Student: The target is a pyridoxamine 5'-phosphate oxidase N-terminal domain-containing protein from the Terrabacteria group, and the design is an 81-residue minibinder.

Target sequence: MLTEVFFACLQHDGIVSVATTSADGEPHIANTWNKYLIVTEDEKILIPCYGFRKTERNAEACPHLAVTLGSHEVEGHRGMGTGFLLTGTAEFRKDGELFDRMKAKCPFANRVLIFTPDSCKQTL

Starting binder sequence: SFDFESLSEEQRKEIFDLLKKLGLPPEPDEKYEDDDSDHPSVIYVFKGKDPETGKPIYLLLTIMQDEKGKINYQIIIFRKS

In silico complex, binder last:
């Protein structure tokens, strides 16, 4: 599912946006960095969280959400710069192996967002 | 606080050129100051219609400052299917 171009984006500075929907259908976006992400061998995406409180509440109500990321420094379909829209399910954890792995990389984290993508589309 | 003017002239031109190519207005329809992320960011939303299909197009411009003080931006384009 995740391609070489996707992983190339993660080698560069960039913004990761987590898009959620409230129980009332209102969109919300919270942001982090490419460099904080850990991609597991089974293609889960780990995102360190300290805040992300509204994002977490929305994910509890509607756990299917979207994640976007990209890089201006990776060649896309139409020249330099590309990005990805992923959809999938999210779970927040305060402990466990994946949290421990996340905490070791990002000591500021008090939770980990474990995102399991079910779709990955290159948007540029 | 930072905003669209914190971007370089080259970056702003690149964004305007993309908005024009997609048929989107040069002024954002919405602006959000992110109070949920672990880093300060601002999100601009540009709304329009695809001139070929008539279906909605949204462009989200996120501007964020990294821990080194560098301003970065990201463009996300959504098309309703």

How does this binder sit on the target?

Tutor: The prediction cannot place it with any confidence. All the structures and binding outcomes we discuss are computed rather than measured. Each mutant is compared with the parent sequence, meaning the best binder up to that point.

Student: What does H39I, in a binder loop, do?

Tutor: It ranks about the same, so the parent sequence stays. Neither histidine nor isoleucine gives a reliable placement, leaving no contacts to compare.

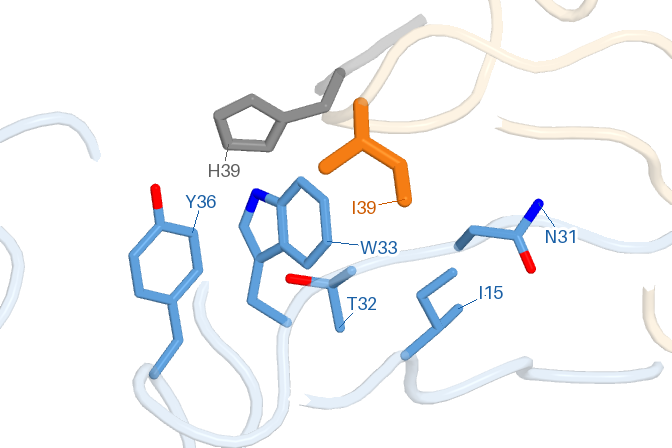
H39I with target I15, N31, T32, W33 and Y36; in close-ups, the old side chain is gray, the new one orange and target residues blue. The close-ups each come from a single predicted structure, whose polar contacts are dashed; the text follows the consensus of the predictions, so the two can differ.

Student: And Q74N, on the binder's fourth strand?

Tutor: That mutant is predicted to bind more tightly and becomes the parent sequence. The binder now takes a defined position, with N74 resting against target I15 and hydrogen bonding to target S17 and T68. Asparagine keeps glutamine's amide but is one carbon shorter, which plausibly suits the distance to those hydroxyl-bearing strand residues.

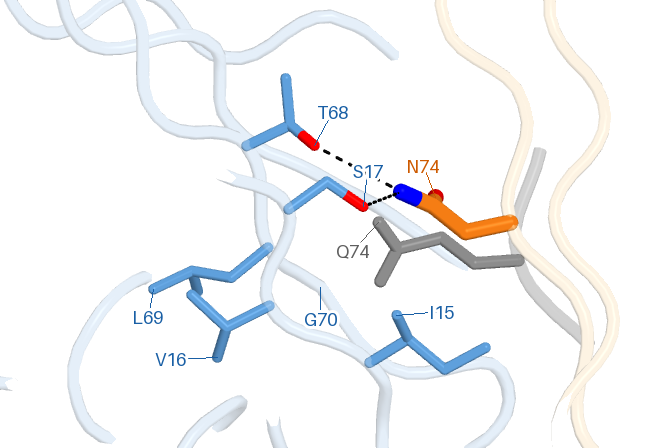
Q74N with target I15, S17 and T68.

Student: What about F78V, further along that strand?

Tutor: It brings a large predicted loss. F78 lies against target A19 and P27, whereas with valine the binder's placement becomes uncertain. The smaller side chain probably cannot cover that nonpolar patch.

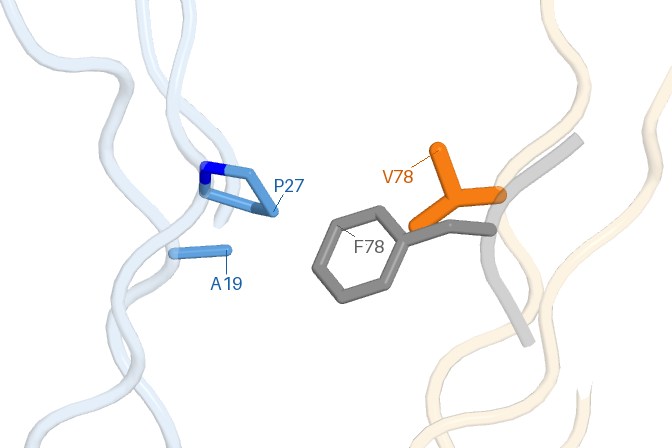
F78V with target A19 and P27.

Student: How does Y58V, on the third strand, fare?

Tutor: It scores below the parent sequence. Y58 leans on target P27, and aromatic rings often pair well with proline. The valine mutant cannot be placed reliably, suggesting that tyrosine helps seat the binder.

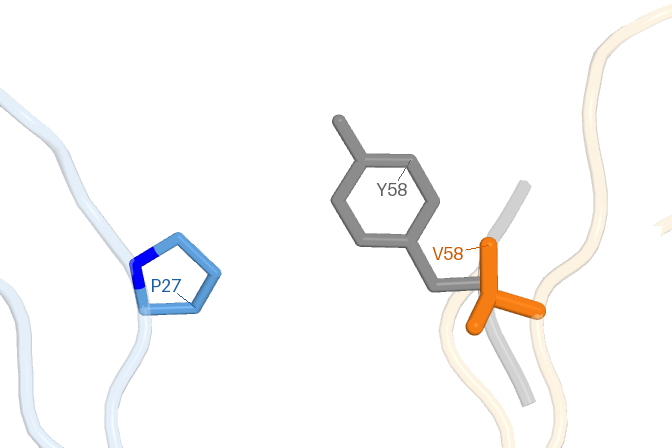
Y58V with target P27.

Student: Suppose we combine S37Y+T62Y.

Tutor: The pair ranks far worse. In the parent sequence, loop residue S37 hydrogen bonds to the backbone of target N31, while T62 on the third strand touches target I15 and N31. The mutant has no dependable binding position. Tyrosine may be too bulky at these sites, but either mutation could be responsible.

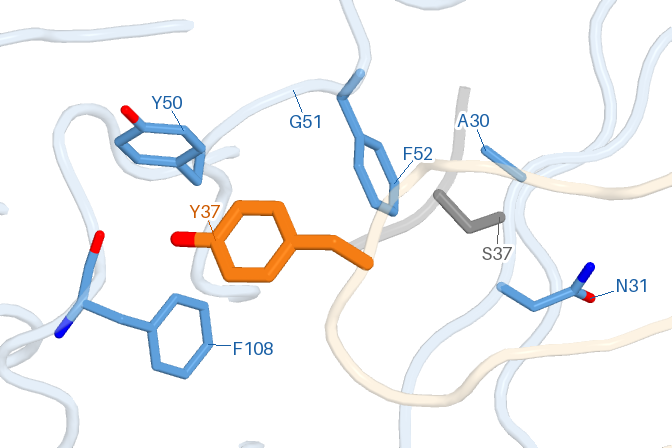
S37Y, with the mutant laid onto the earlier design's pose, near target N31, Y50, F52 and F108.

Student: What happens with L60F, on the third strand?

Tutor: It is predicted to boost binding and is carried forward with Q74N. Leucine contacts target I29, while phenylalanine reaches both I29 and P27, so the broader ring seems to cover this hydrophobic surface more fully. Binder K80 also gains a hydrogen bond to the backbone of target G25.

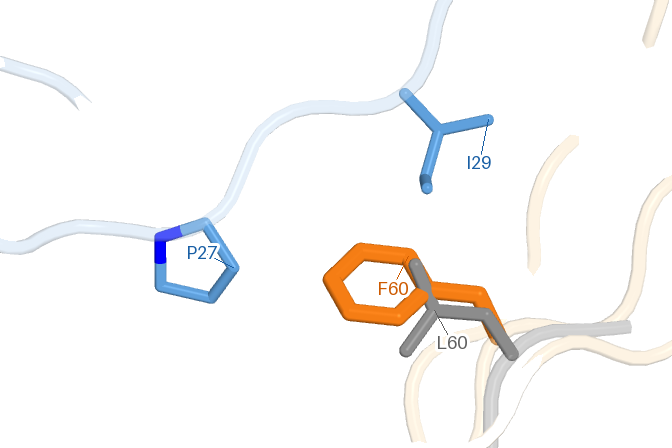
L60F with target P27 and I29.

Student: And I43L+F60Y?

Tutor: That mutant is predicted to bind far more weakly. Beforehand, I43 on the second strand just grazes target I29 and N31, and F60 covers target P27 and I29. Afterward, no trustworthy placement emerges. A hydroxyl on a nonpolar patch could be costly, though its effect cannot be separated from that of I43L.

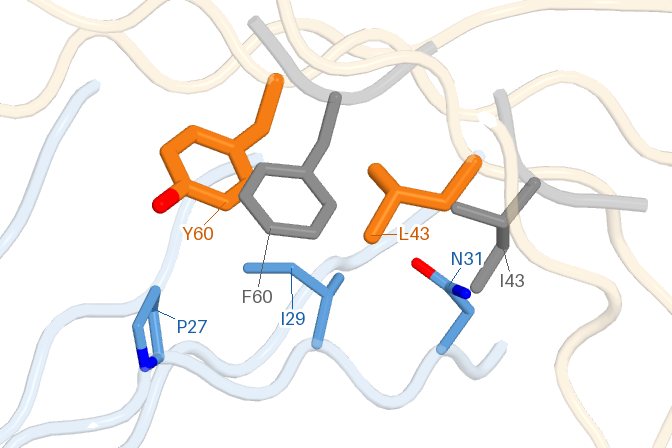
I43L+F60Y with target P27, I29 and N31.

Student: Back in the loop, what does D38V do?

Tutor: It scores far below the parent sequence. D38 hydrogen bonds to the backbone of target Y50 and G51 and nestles against target Y50, F52 and F108. Valine instead lies against target T32, W33, Y36 and F108, with a backbone hydrogen bond to target N31. Its side chain cannot hydrogen bond, and new bonds from binder D36, S37 and H39 apparently do not compensate.

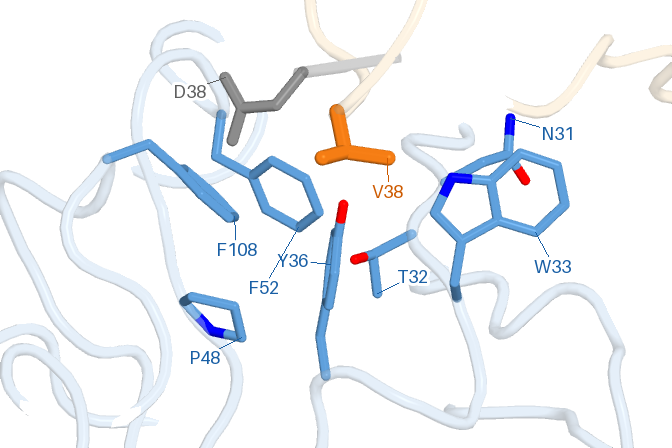
D38V with target N31, T32, W33, Y36, F52 and F108.

Student: How about the nearby D34H?

Tutor: Predicted binding is essentially unchanged, and the mutation is not kept. D34 hydrogen bonds to target N31, whereas histidine finds no lasting partner, and binder H39 picks up a contact with target F108. That hydrogen bond therefore looks dispensable.

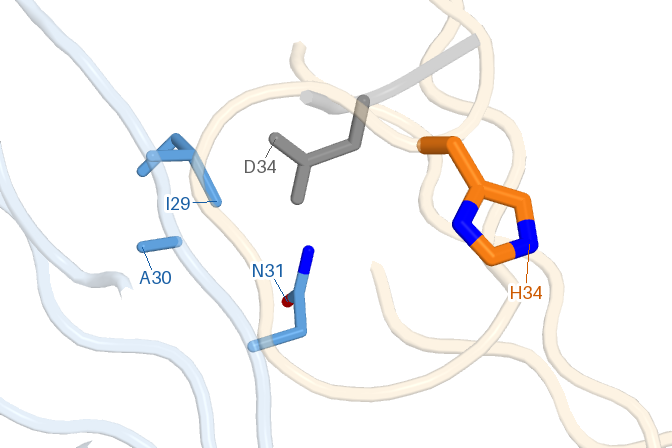
D34H with target I29, A30 and N31.

Student: What comes of D36Y+F60V?

Tutor: A large predicted loss. Binder D36 normally hydrogen bonds to target H28 and T55 and to the target backbone from F52 through T55. A helix begins there, and the exposed NH groups at a helix's start generally welcome a carboxylate. The mutant gives up both that carboxylate and the ring over target P27 and I29, and its position becomes uncertain. Either change could account for the result.

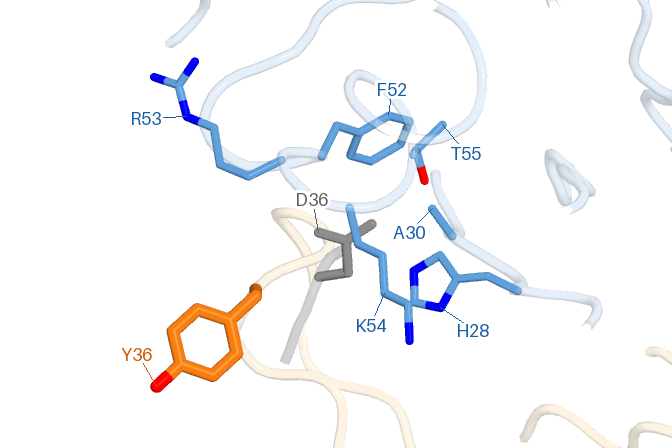
D36Y with target H28, F52, R53, K54 and T55.

Student: What if the mutation is D38G?

Tutor: It is predicted to diminish binding greatly. Glycine loses the bonds to the backbone of target Y50 and G51 and makes no consistent contact. The surrounding loop trades contacts too: binder D34 loses its bond to target N31, while binder H39 gains one to target T32. Since valine also fares poorly, the missing carboxylate is a likely cause.

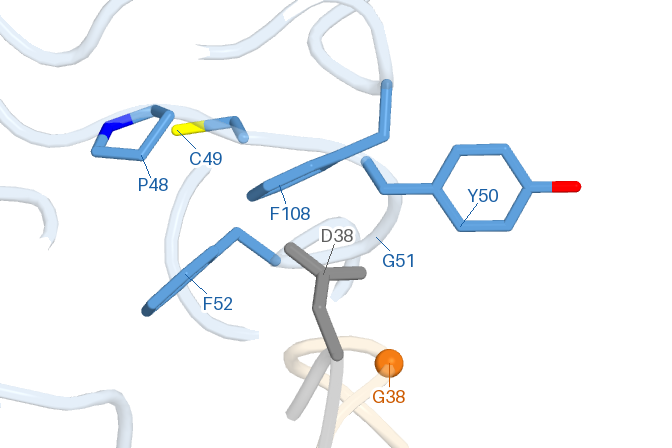
D38G with target Y50, G51, F52 and F108.

Student: And Y58M?

Tutor: It ranks far worse. Methionine still touches target P27, but binder K80 loses its hydrogen bond to the backbone of target G25. A flexible chain may support this region less well than tyrosine, although the contacts hardly explain so large a drop.

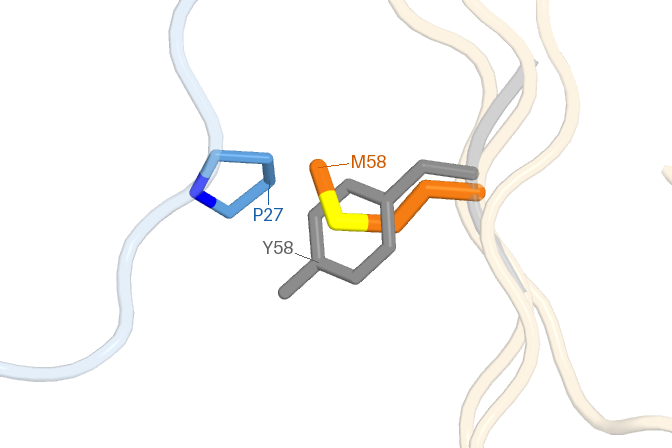
Y58M with target P27.

Student: How does D34S+I76L compare?

Tutor: It gives a large predicted gain, and both mutations join the parent sequence. On the fourth strand, L76 keeps isoleucine's contacts with target I29 and T68 and adds target A19. S34 gives up the bond to target N31 and only brushes target I29. Elsewhere, binder I43 settles against target I29, binder F78 leaves target A19 and I29, and binder M64 leaves target N31. Leucine's different branching may fit this surface better, but neither mutation appears alone, so the credit stays with the pair.

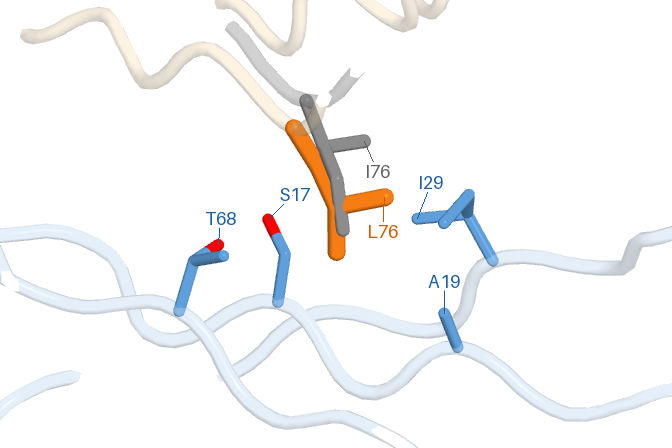
I76L with target S17, A19, I29 and T68.

Student: What does H39N do in this binder?

Tutor: The mutant is predicted to bind more weakly. H39 rests against target T32, W33 and Y36, which asparagine only skims. The histidine ring probably offers those aromatic neighbors more surface. H39I makes little difference in the starting design, but there the binder has no defined placement to disturb.

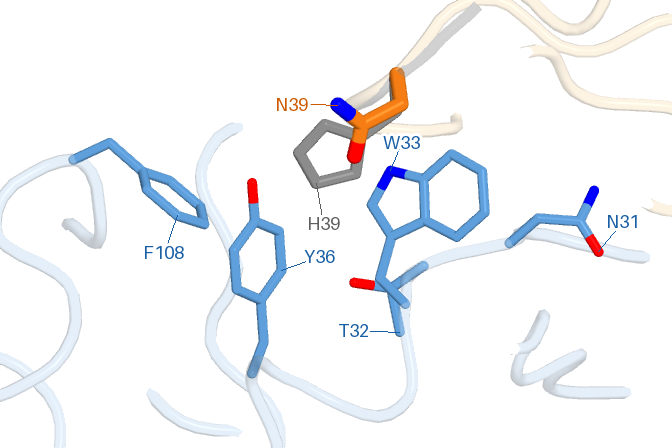
H39N with target T32, W33 and Y36.

Student: And D38N+I43V?

Tutor: Together they score far below the parent sequence. N38 lacks aspartate's bonds to the backbone of target Y50 and G51, instead touching target F108 and bonding through its own backbone to target Y36. V43 only grazes target I29 and N31. Binder D36 also loses its bonds to target H28 and F52, while binder Y32 gains contacts with target H28 and I29. The charge at position 38 may help hold the loop in place, though I43V could contribute.

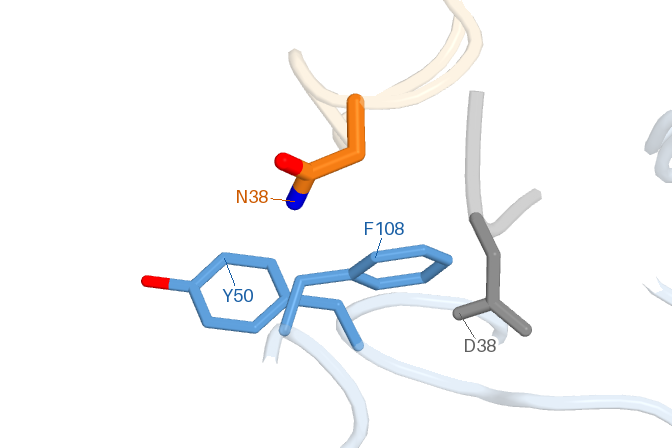
D38N, with the old binder laid onto the new pose, near target Y50 and F108.

Student: What about Y73S, on the fourth strand?

Tutor: It ranks about level, and the parent sequence stands. Tyrosine lies against target H72, while serine makes only a glancing contact with target I15. The H72 contact seems to add little.

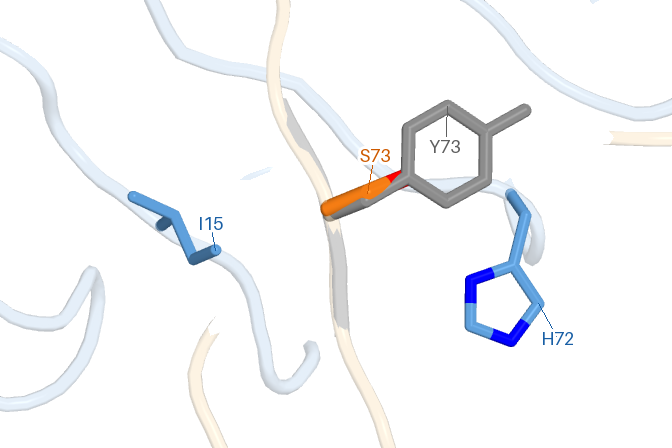
Y73S with target I15 and H72.

Student: How does Y58F turn out?

Tutor: It is predicted to bind much more weakly. The ring still meets target P27, while binder L76 loses target A19 and binder M64 regains target N31. Valine, methionine and phenylalanine all fall short of tyrosine, so its hydroxyl may matter. No hydrogen bond from it to the target appears, however, and the contacts leave the reason open.

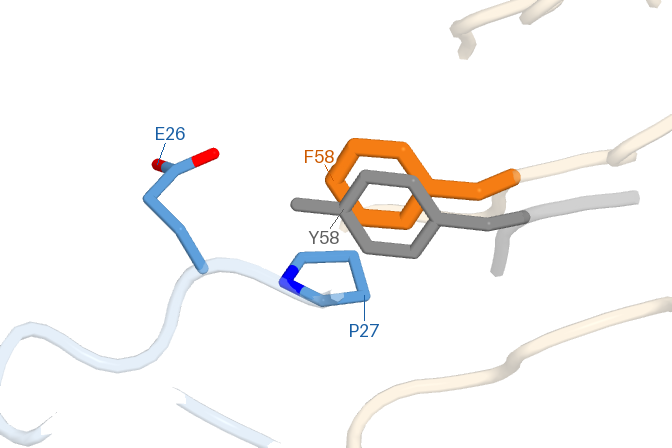
Y58F with target E26 and P27.

Student: What does D38G do now that the binder carries S34 and L76?

Tutor: Again the predicted loss is large. Glycine keeps only a faint contact with target Y50, and the bonds to the backbone of target Y50 and G51 disappear. Binder D36 also lets go of target H28 and loses its backbone bond to target F52, which suggests that D38 helps position its neighbor. Binder E30 also ends up near target E26, a like charge.

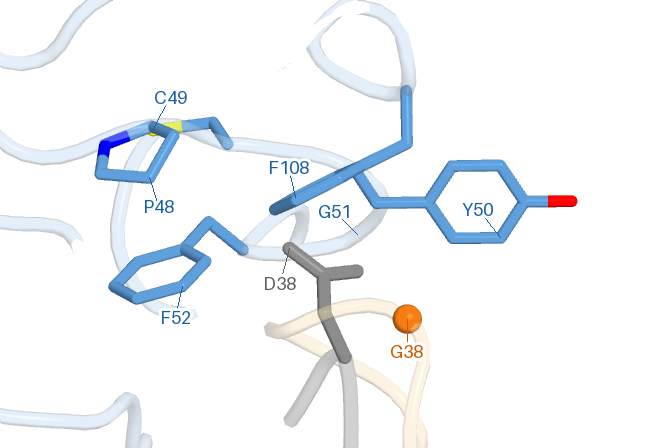
D38G with target P48, C49, Y50, G51 and F52.

Student: And D36E+K80L?

Tutor: That combination ranks far worse. E36 keeps bonds to the backbone of target F52 and K54, but lacks aspartate's bonds to target H28, R53 and T55. L80 loses lysine's bond to the backbone of target G25, and binder S37, I43 and L76 each shed some packing. Glutamate may be too long for the site despite having the same charge, but K80L may share the blame.

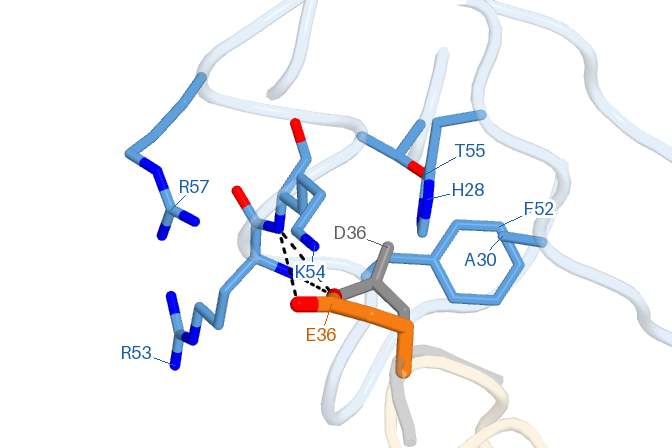
D36E with target H28, F52, R53, K54 and T55.

Student: Which sequence ranks best overall?

Tutor: The one carrying D34S+L60F+Q74N+I76L. It is predicted to bind far more tightly than the starting design, and its interface is modelled with confidence.

Final binder sequence: SFDFESLSEEQRKEIFDLLKKLGLPPEPDEKYESDDSDHPSVIYVFKGKDPETGKPIYLFLTIMQDEKGKINYNILIFRKS

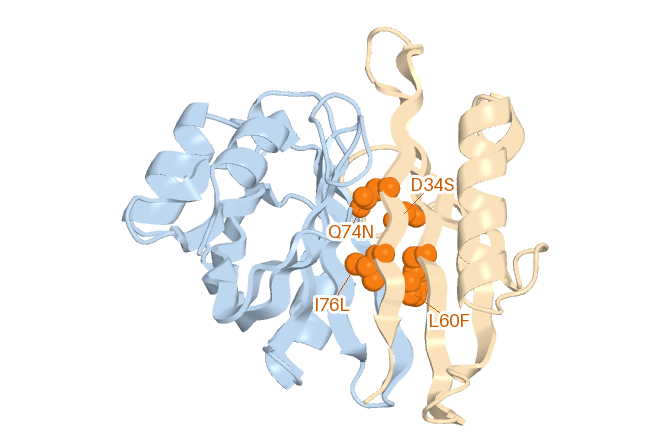
The whole final complex, with the target pale blue, the binder pale orange and side chains that differ from the start as orange spheres.

Student: So what does this target want from a binder?

Tutor: The predictions favor a polar loop beside a largely hydrophobic sheet face. In the binder's loop, they favor aspartate at 36 for target H28 and the backbone from F52 to T55, and aspartate at 38 for the backbone of target Y50 and G51. Between them, the small S37 bonds to target N31, and histidine at 39 outranks asparagine against target T32, W33 and Y36.

On the binder's strands, they favor tyrosine at 58 and phenylalanine at 60 and 78 around target P27, with F60, I43 and L76 covering target I29. Leucine at 76 is supported only together with serine at 34. At 74, the short amide of asparagine suits target S17 and T68. Binder position 73 appears more forgiving, and 34 does not seem to need its aspartate.

They argue against replacing D38, shrinking F78 or changing Y58, even to phenylalanine. From paired mutations, and so less certainly, they also disfavor longer side chains at 36, bulky rings at 37 and 62, tyrosine or valine at 60, and replacing I43 or K80. Close chemical relatives are often not interchangeable here, so match each side chain's length and shape to its site as well as its polarity.